# Antibody Fv designs against a Pseudomonas HPt domain-containing protein

The target was an HPt domain-containing protein from Pseudomonas.

Target sequence: MVTRVFSNQVPVLKLAPSPPPPLVEAPACCAGAIAWPTRARLIDIFGSDEMVNRALASLMDEAREDNALLDLAQARADASLVVERLHRLVGSLAFVGGVDLERRAEQLIARVQARGVVANMPQLQVFQRNLRVYIAYLSRL

Starting Fv, numbered sequentially along each chain: VH: QVQLQQPGAELVMPGASVKLSCKASGYTFTDFDMHWVKQRPGEGLEWIGEIDTENGFTNDNQKFKGKATLTVDKSSSTAYMQLSSLTSEDSAVYYCARDISSPRDGAAIDYWGQGTSVTVSS VL: DIQMTQSPSSLSASLGGKVTITCKASQDINKNLAWYQHKPGKGPRLLIHYASKLAPGIPSRFSGSGSGRDYSFSISNLEPVDIATYYCLQLGYPLTFGAGTKLELK

The two are predicted to dock like this:
């Protein structure tokens, strides 16, 4: 069992850290007027604080898994797996009001089916980055 | 109403460059990618490339490598194609066209400009 | 690159008749194919997308079919306004057009 303790847990590693920023603080990357949900709106949708907490936890877990599988699918140029994972994300994003990400995922499904993974890889990576920013936003609600 | 406005004609000198414009209206420019297509007189249609209007990424036909450069200006909703080192073989009509790929429609190019006729003078 | 072989290169047909144009791809394109009408001085007009889906505003006398490598496009009840050149386009990378079919009326 090889645990990459040095790659994941090394305190010195945290020197990196602070990522370059990303985009986490990048309203500019999302300057397309994305109206991200408030907690109050999610309570209106799901009915209670407890239901919002459950929905967000489930969505974030599923989205992180799908995003990791998108990385794998891209490494393999596996168009079917990319399309499958994007379909799951469309369902998840529609459920919690991620309208702009949902729309982009739908476009990418059609584009990958027609033009393959390699021709769409930059757009897939931007989508994945924006998804991570959205998940980070949801985690702070 | 979706419109893609292109200048009707450009007359240019051999060896020069020209920058063709395609101004979009009637929709959100950055929601859809843009294609460019060439048609020489009496010939068929030939794909030059596509550009991601939000991010600027391109996929280019290798045949036009070094000849055509695609760019966008998001603030004016305008796509551009620069043709360099012009020769008589570049005399053609050049179209811009909107990519509307979606789950409902599949991969599709739905709206086209009227084309810009480029004439490289002798 | 995917080569699109469009046949025939020209057609002559009577008003009210039916014509069929074919495109064969050099490999499976999974219905990622569109049909366009092109008249001089105008931009191409989308007729059919995803092999068989009628574009908005296009009359039902236009139709498309096919799968894999083999695709067909038909116009029934021909009208004078149908005089044009017709192209197939496969939408894989890089995008490639058929050579075109010029339709004339007898």
């Amino acid at each position: 069992m090889v645990t990459r303790v040095f790659s994941n847990q090394v305190p010195v590693l945290k020197l990196a850290p602070s990522p370059p920023p990303p985009l986490v603080e990048a309203p500019a990357c999302c300057a397309g007027a994305i109206a991200w949900p408030t907690r109050a709106r999610l309570i209106d949708i799901f009915g209670s604080d407890e239901m919002v907490n459950r929905a967000l936890a489930s969505l974030m877990d599923e989205a992180r898994e799908d995003n990791a599988l998108l990385d794998l699918a891209q490494a393999r140029a596996d168009a079917s797996l990319v399309v499958e994972r994007l379909h799951r994300l469309v369902g998840s994003l529609a459920f919690v009001g991620g309208v702009d990400l949902e729309r982009r995922a739908e476009q990418l499904i059609a584009r990958v089916q027609a033009r393959g993974v390699v021709a769409n890889m930059p757009q897939l990576q931007v989508f994945q980055r924006n998804l991570r920013v959205y998940i980070a936003y949801l985690s702070r609600l | 109403q979706v419109q893609l406005q292109q200048p009707g004609a450009e007359l240019v000198m051999p060896g020069a460059s020209v920058k063709l414009s395609c101004k979009a209206s009637g929709y959100t420019f950055t929601d859809f990618d843009m294609h460019w297509v060439k048609q020489r007189p009496g010939e068929g249609l030939e794909w030059i490339g596509e550009i991601d209007t939000e991010n600027g990424f391109t996929n280019d036909n290798q045949k036009f490598k070094g000849k055509a450069t695609l760019t966008v200006d998001k603030s004016s909703s305008t796509a551009y194609m620069q043709l360099s080192s012009l020769t008589s073989e570049d005399s053609a009509v050049y179209y811009c066209a909107r990519d509307i790929s979606s789950p409902r429609d599949g991969a599709a190019i739905d709206y086209w400009g009227q084309g810009t006729s480029v004439t490289v003078s002798s | 690159d995917i080569q699109m072989t469009q046949s025939p290169s020209s057609l002559s047909a009577s008003l009210g008749g039916k014509v069929t144009i074919t495109c064969k791809a050099s490999q499976d394109i999974n219905k990622n194919l569109a049909w366009y009408q092109h008249k001089p001085g105008k931009g191409p007009r989308l007729l059919i997308h995803y092999a068989s889906k009628l574009a908005p505003g296009i009359p039902s006398r236009f139709s498309g079919s096919g799968s894999g490598r083999d695709y067909s496009f038909s116009i029934s009840n021909l009208e004078p306004v149908d005089i044009a050149t017709y192209y197939c386009l496969q939408l894989g990378y890089p995008l490639t057009f058929g050579a075109g079919t010029k339709l004339e009326l007898k």

All structures and effects described here are predictions from a structural model, plausible but not checked by experiment.

## 1. Heavy N59M

With heavy N59M, the Fv was predicted to bind far more weakly than the starting design. In CDR-H2, the asparagine had rested against target A119 and hydrogen bonded to its backbone. Methionine is longer and cannot donate that bond, but the variant could not be placed reliably on the target, so the cause remained uncertain.

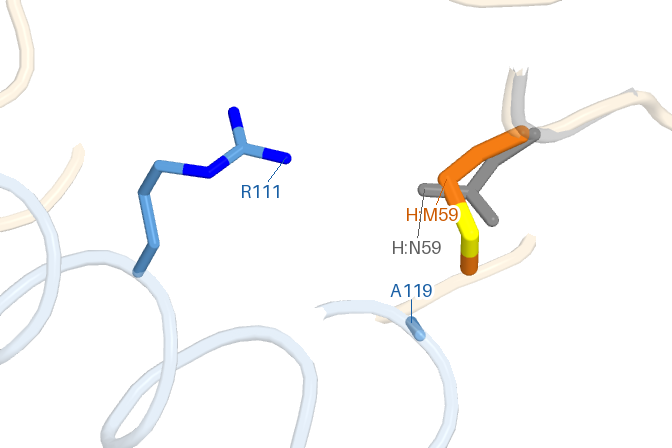
Heavy N59M laid onto the earlier pose, with the old side chain in gray, the new one in orange, and target R111 and A119 in blue. Throughout, dashed lines are the polar contacts of just the one model drawn; the description keeps to bonds found in a majority of the models.

## 2. Light Y93N

Light Y93N gave tighter predicted binding than the start and was carried forward. The CDR-L3 tyrosine had lain against target R115 and A119, whereas asparagine kept only the R115 contact.

The pose shifted, bringing heavy E50 against target R115 and heavy P103 against target I109. Heavy N55 lost its contact with target V126, heavy N59 its hydrogen bond to target A119, and heavy D99 its salt bridge to target R111. The smaller side chain may have allowed a better overall fit that outweighed these losses.

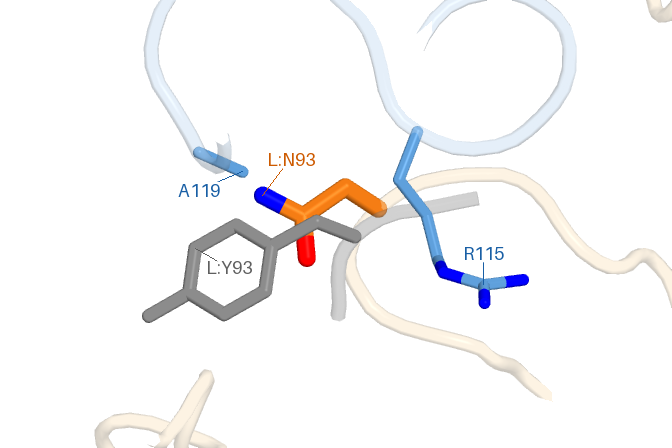
Light Y93N with target R115 and A119.

## 3. Light L91I

The light L91I design was predicted to bind far more weakly than the best design so far. This CDR-L3 leucine had hydrogen bonded to target R115 through its backbone. Isoleucine branches closer to the main chain and might have distorted the loop, although the model gave no dependable complex in which to check this.

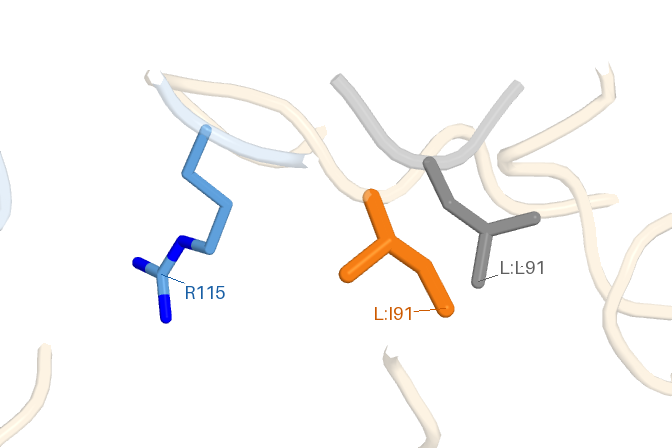
Light L91I with target R115.

## 4. Heavy N55L

Heavy N55L was predicted to tighten binding and joined light Y93N in the best design so far. Asparagine at this CDR-H2 position had only grazed target R104 and Q123. Leucine settled against both and also reached target V126. A nonpolar side chain probably suited the patch formed by the valine and the carbon-rich stems of the arginine and glutamine.

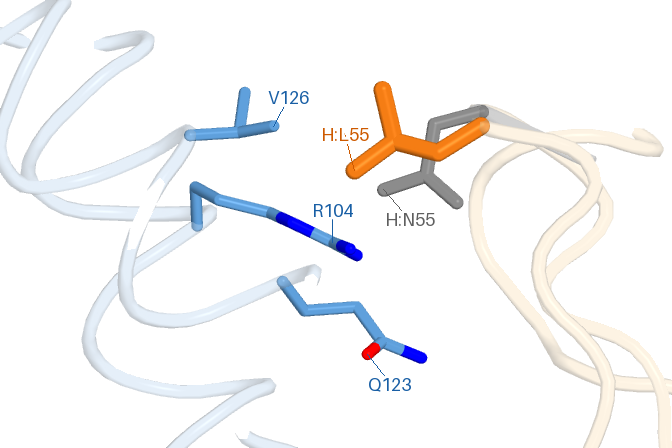
Heavy N55L with target R104, Q123 and V126.

## 5. Heavy H35Q

Predicted binding weakened with heavy H35Q, and the mutation was dropped. Both histidine and glutamine at this CDR-H1 position made only marginal contact with target R115, so the contacts did not explain the loss.

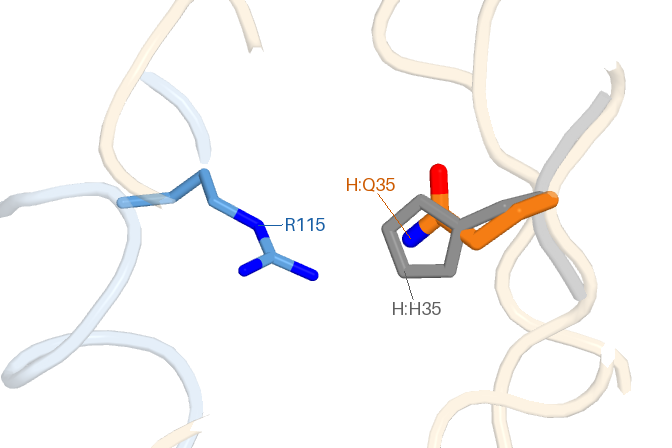
Heavy H35Q with target R115.

## 6. Light N93Y

The reversion light N93Y was predicted to bind more weakly than the best design so far. Tyrosine again touched target A119 as well as R115. Hydrogen bonds also appeared from heavy H35 to target R115, and from heavy N59 and light N32 to the backbones of target A119 and A114, respectively.

These added contacts did not account for the outcome, but it agreed with design 2. Asparagine was favored whether heavy position 55 held asparagine or leucine, and it stayed.

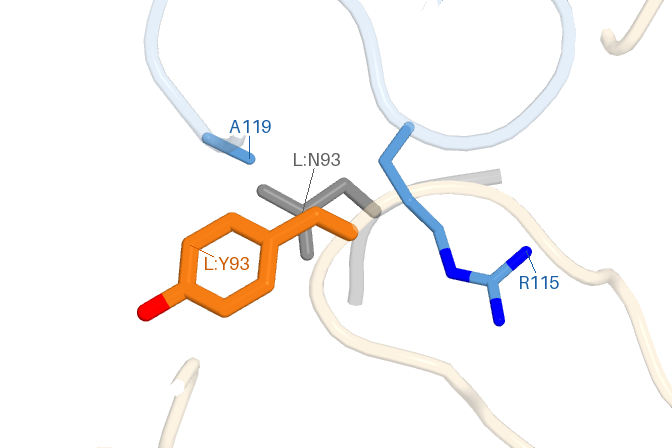
Light N93Y with target R115 and A119.

## 7. Light L91G

Light L91G led to weaker predicted binding and was not kept. Glycine preserved the backbone hydrogen bond to target R115, and light N32 gained one to the backbone of target A114. Since no contact was lost, the cost may have come from a more flexible CDR-L3 once the side chain was gone.

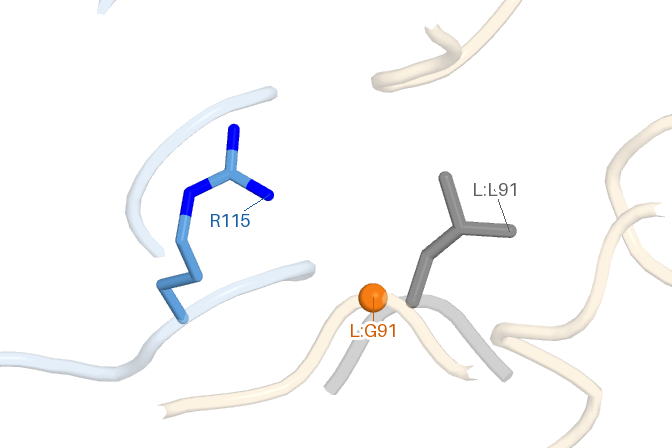
Light L91G with target R115.

## 8. Heavy D31F

The design carrying heavy D31F was predicted to bind more tightly and became the best design so far. The CDR-H1 aspartate had formed a salt bridge with target R103 and, through its own backbone, a hydrogen bond to target Q107. Phenylalanine gave up both and lay against R103 instead.

Elsewhere, heavy D33 gained a hydrogen bond to target Q107, heavy E54 a salt bridge to target R104, and light N32 a hydrogen bond to the backbone of target A114. Aromatic rings can pair well with arginine's flat, charged end, and such an interaction, along with the new polar contacts, may have more than replaced the old salt bridge.

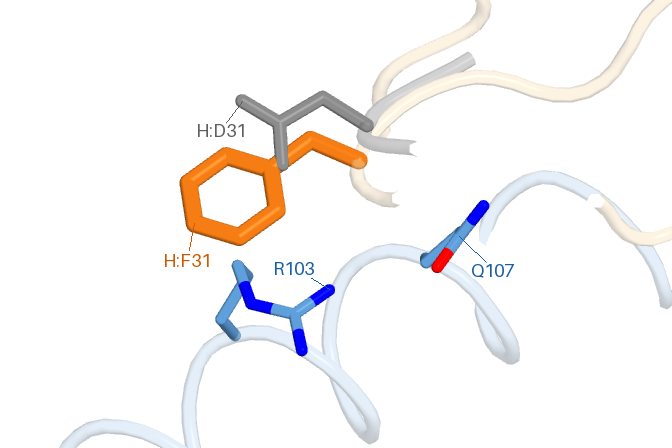
Heavy D31F with target R103 and Q107.

## 9. Light L91N

Light L91N left predicted binding about the same, so leucine was retained. The backbone hydrogen bond to target R115 survived a shift in pose. The heavy D33 bond to target Q107 did not, nor did the packing of heavy E50 against target R115 or heavy L55 against target R104.

Unlike glycine and isoleucine, asparagine and leucine both branch at the gamma carbon. That shape may have mattered more than polarity, although the variants were made in different backgrounds.

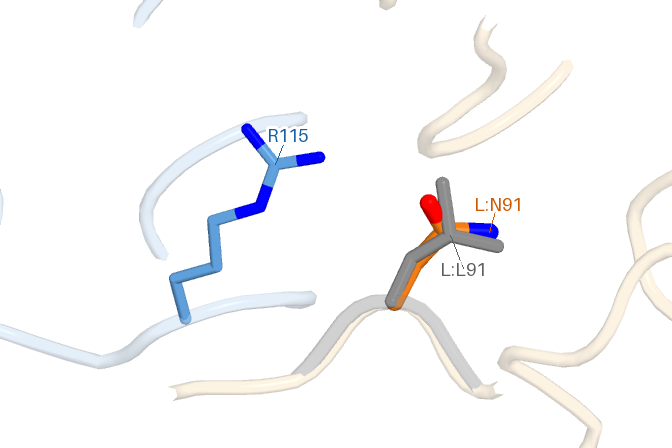
Light L91N with target R115, the old binder laid onto the new pose.

## 10. Heavy D99S

With heavy D99S, the Fv was predicted to bind about as tightly as before, and the mutation was not adopted. The CDR-H3 aspartate had formed a salt bridge with target R115, while serine made no lasting contact. As the pose moved, heavy S101 and the backbone of heavy F31 engaged target Q107 in place of heavy D33, and heavy L55 came away from target R104. The salt bridge was perhaps dispensable, or offset by this rearrangement.

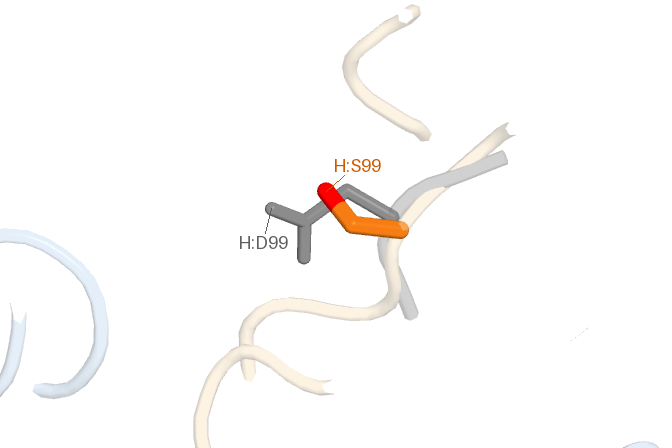
Heavy D99S, with the old binder laid onto the new pose and no target residue near enough to draw.

## 11. Heavy N59D

Heavy N59D was predicted to bind more weakly than the best design so far and was set aside. Both side chains only brushed target R115 and A119. The pose changed, however, and target R115 lost its packing with heavy E50 and light L95 and its hydrogen bond to the light L91 backbone.

An added negative charge near arginine was therefore no automatic gain. Together with design 1, this suggested that the position suited a small, neutral, polar residue.

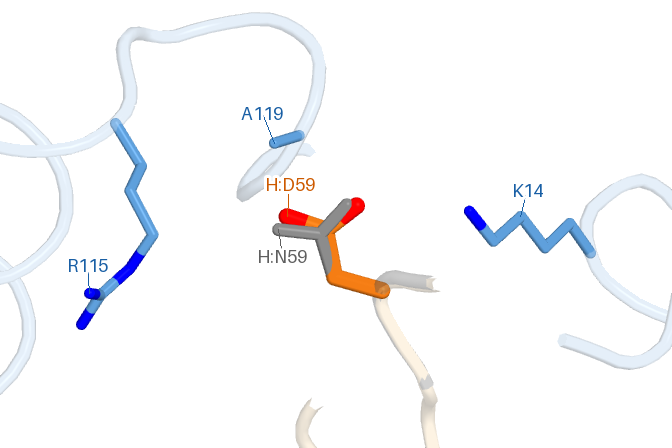
Heavy N59D with target K14, R115 and A119, the old binder laid onto the new pose.

## 12. Heavy F32R

Predicted binding was essentially unchanged by heavy F32R, which was not carried forward. Either residue at this CDR-H1 position only skimmed target Q107. That glutamine traded its hydrogen bond with heavy D33 for one with the heavy F31 backbone, possibly an even exchange.

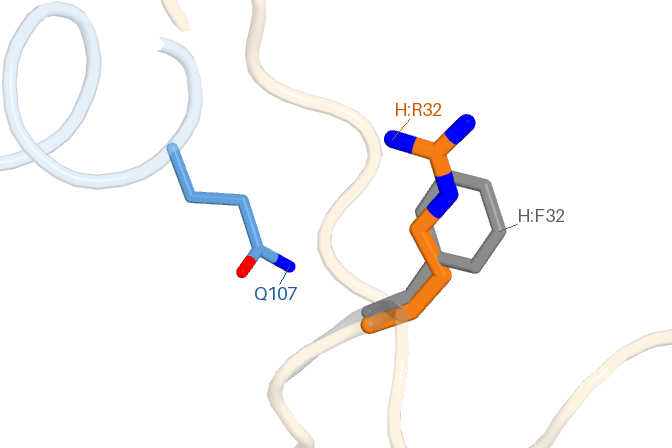
Heavy F32R with target Q107.

## 13. Heavy F57H

The model predicted weaker binding for heavy F57H, so phenylalanine stayed. Its ring in CDR-H2 had covered target P122, Q123 and V126. Histidine held on to P122 and Q123 but lost V126, and nearby heavy L55 lost target R104. The smaller, more polar ring probably filled this largely nonpolar patch less well.

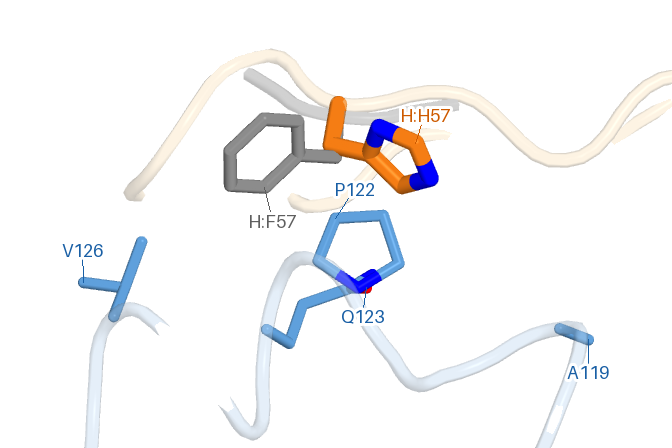
Heavy F57H with target A119, P122, Q123 and V126.

## 14. Heavy S102L

The heavy S102L design was predicted to bind more weakly and was discarded. Serine in CDR-H3 had made only glancing contact with target A110, and the larger leucine did no more. The contacts offered no clear reason for the decline.

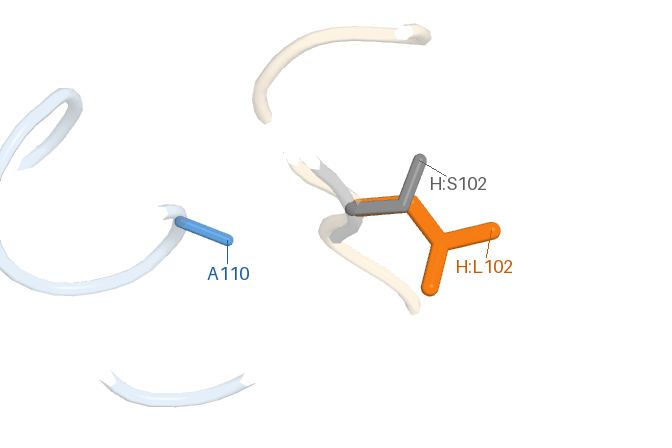
Heavy S102L with target A110.

## 15. Heavy T30G

Heavy T30G made no appreciable difference to predicted binding, and threonine was kept. Both residues sat at the fringe of target R103, which suggested that this CDR-H1 side chain contributed little.

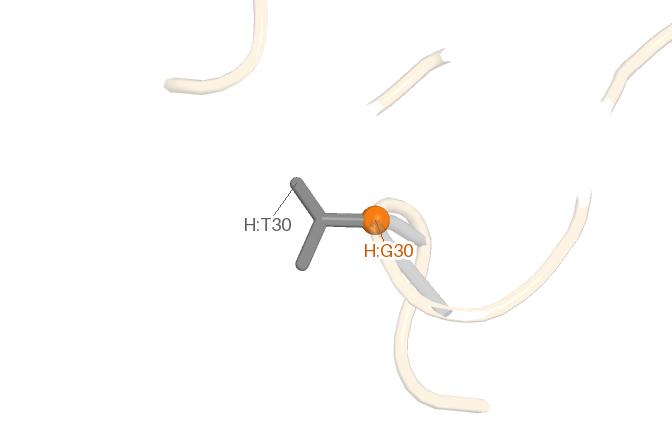
Heavy T30G, with the old binder laid onto the new pose and no target residue close enough to show.

## 16. Heavy D33R

With heavy D33R, predicted binding was far weaker than for the best design so far. The CDR-H1 aspartate had formed a salt bridge with target R111 and a hydrogen bond to target Q107. Arginine instead pressed against R111, bringing like charges together. In the shifted pose it hydrogen bonded to target N120, and the heavy F31 backbone bonded to target Q107, but turning attraction into repulsion probably outweighed these gains.

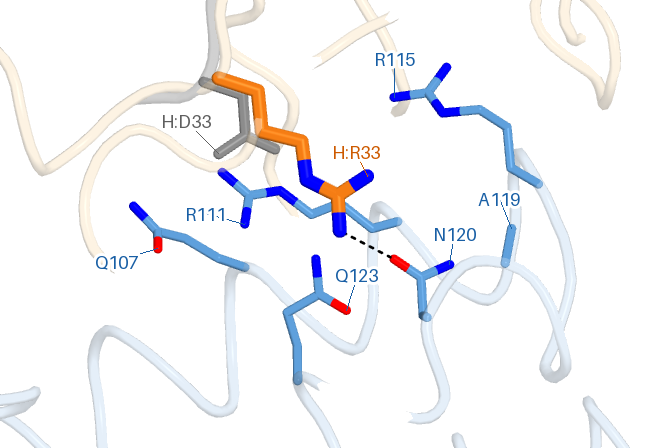
Heavy D33R with target Q107, R111, R115, A119, N120 and Q123.

## Final design

The best design overall was design 8, which combined heavy D31F/N55L with light Y93N. It was predicted to bind far more tightly than the start, and its interface was modelled with confidence.

Final sequence: VH: QVQLQQPGAELVMPGASVKLSCKASGYTFTFFDMHWVKQRPGEGLEWIGEIDTELGFTNDNQKFKGKATLTVDKSSSTAYMQLSSLTSEDSAVYYCARDISSPRDGAAIDYWGQGTSVTVSS VL: DIQMTQSPSSLSASLGGKVTITCKASQDINKNLAWYQHKPGKGPRLLIHYASKLAPGIPSRFSGSGSGRDYSFSISNLEPVDIATYYCLQLGNPLTFGAGTKLELK

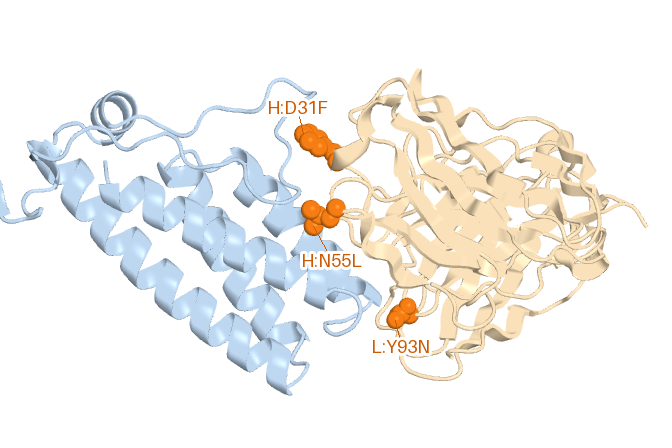
The whole final complex, with the target in pale blue, the binder in pale orange, and side chains that differ from the start as orange spheres.

## What the target wants from a binder

The predictions favored acidic residues facing the target's arginine-rich helix: heavy D33 at target R111, heavy E50 at R115, heavy D52 at R104, and heavy E54 at R103 and R104. Of these, only D33 was mutated, and reversing its charge was very costly. Not every salt bridge was needed, since heavy D99 tolerated serine and heavy position 31 did better with an aromatic ring against target R103.

They also favored nonpolar side chains at heavy L55 and F57, over the target patch of P122, Q123 and V126, while heavy P103 lay against target E106 and I109. Around target R115, which light L95 also contacted, the preferred residues were asparagine over tyrosine at light 93, leucine or asparagine at light 91, asparagine at heavy 59 and histidine at heavy 35.

The changes most disfavored were arginine at heavy 33, methionine at heavy 59 and isoleucine at light 91. Smaller predicted losses argued against glycine at light 91, glutamine at heavy 35, histidine at heavy 57, aspartate at heavy 59 and leucine at heavy 102.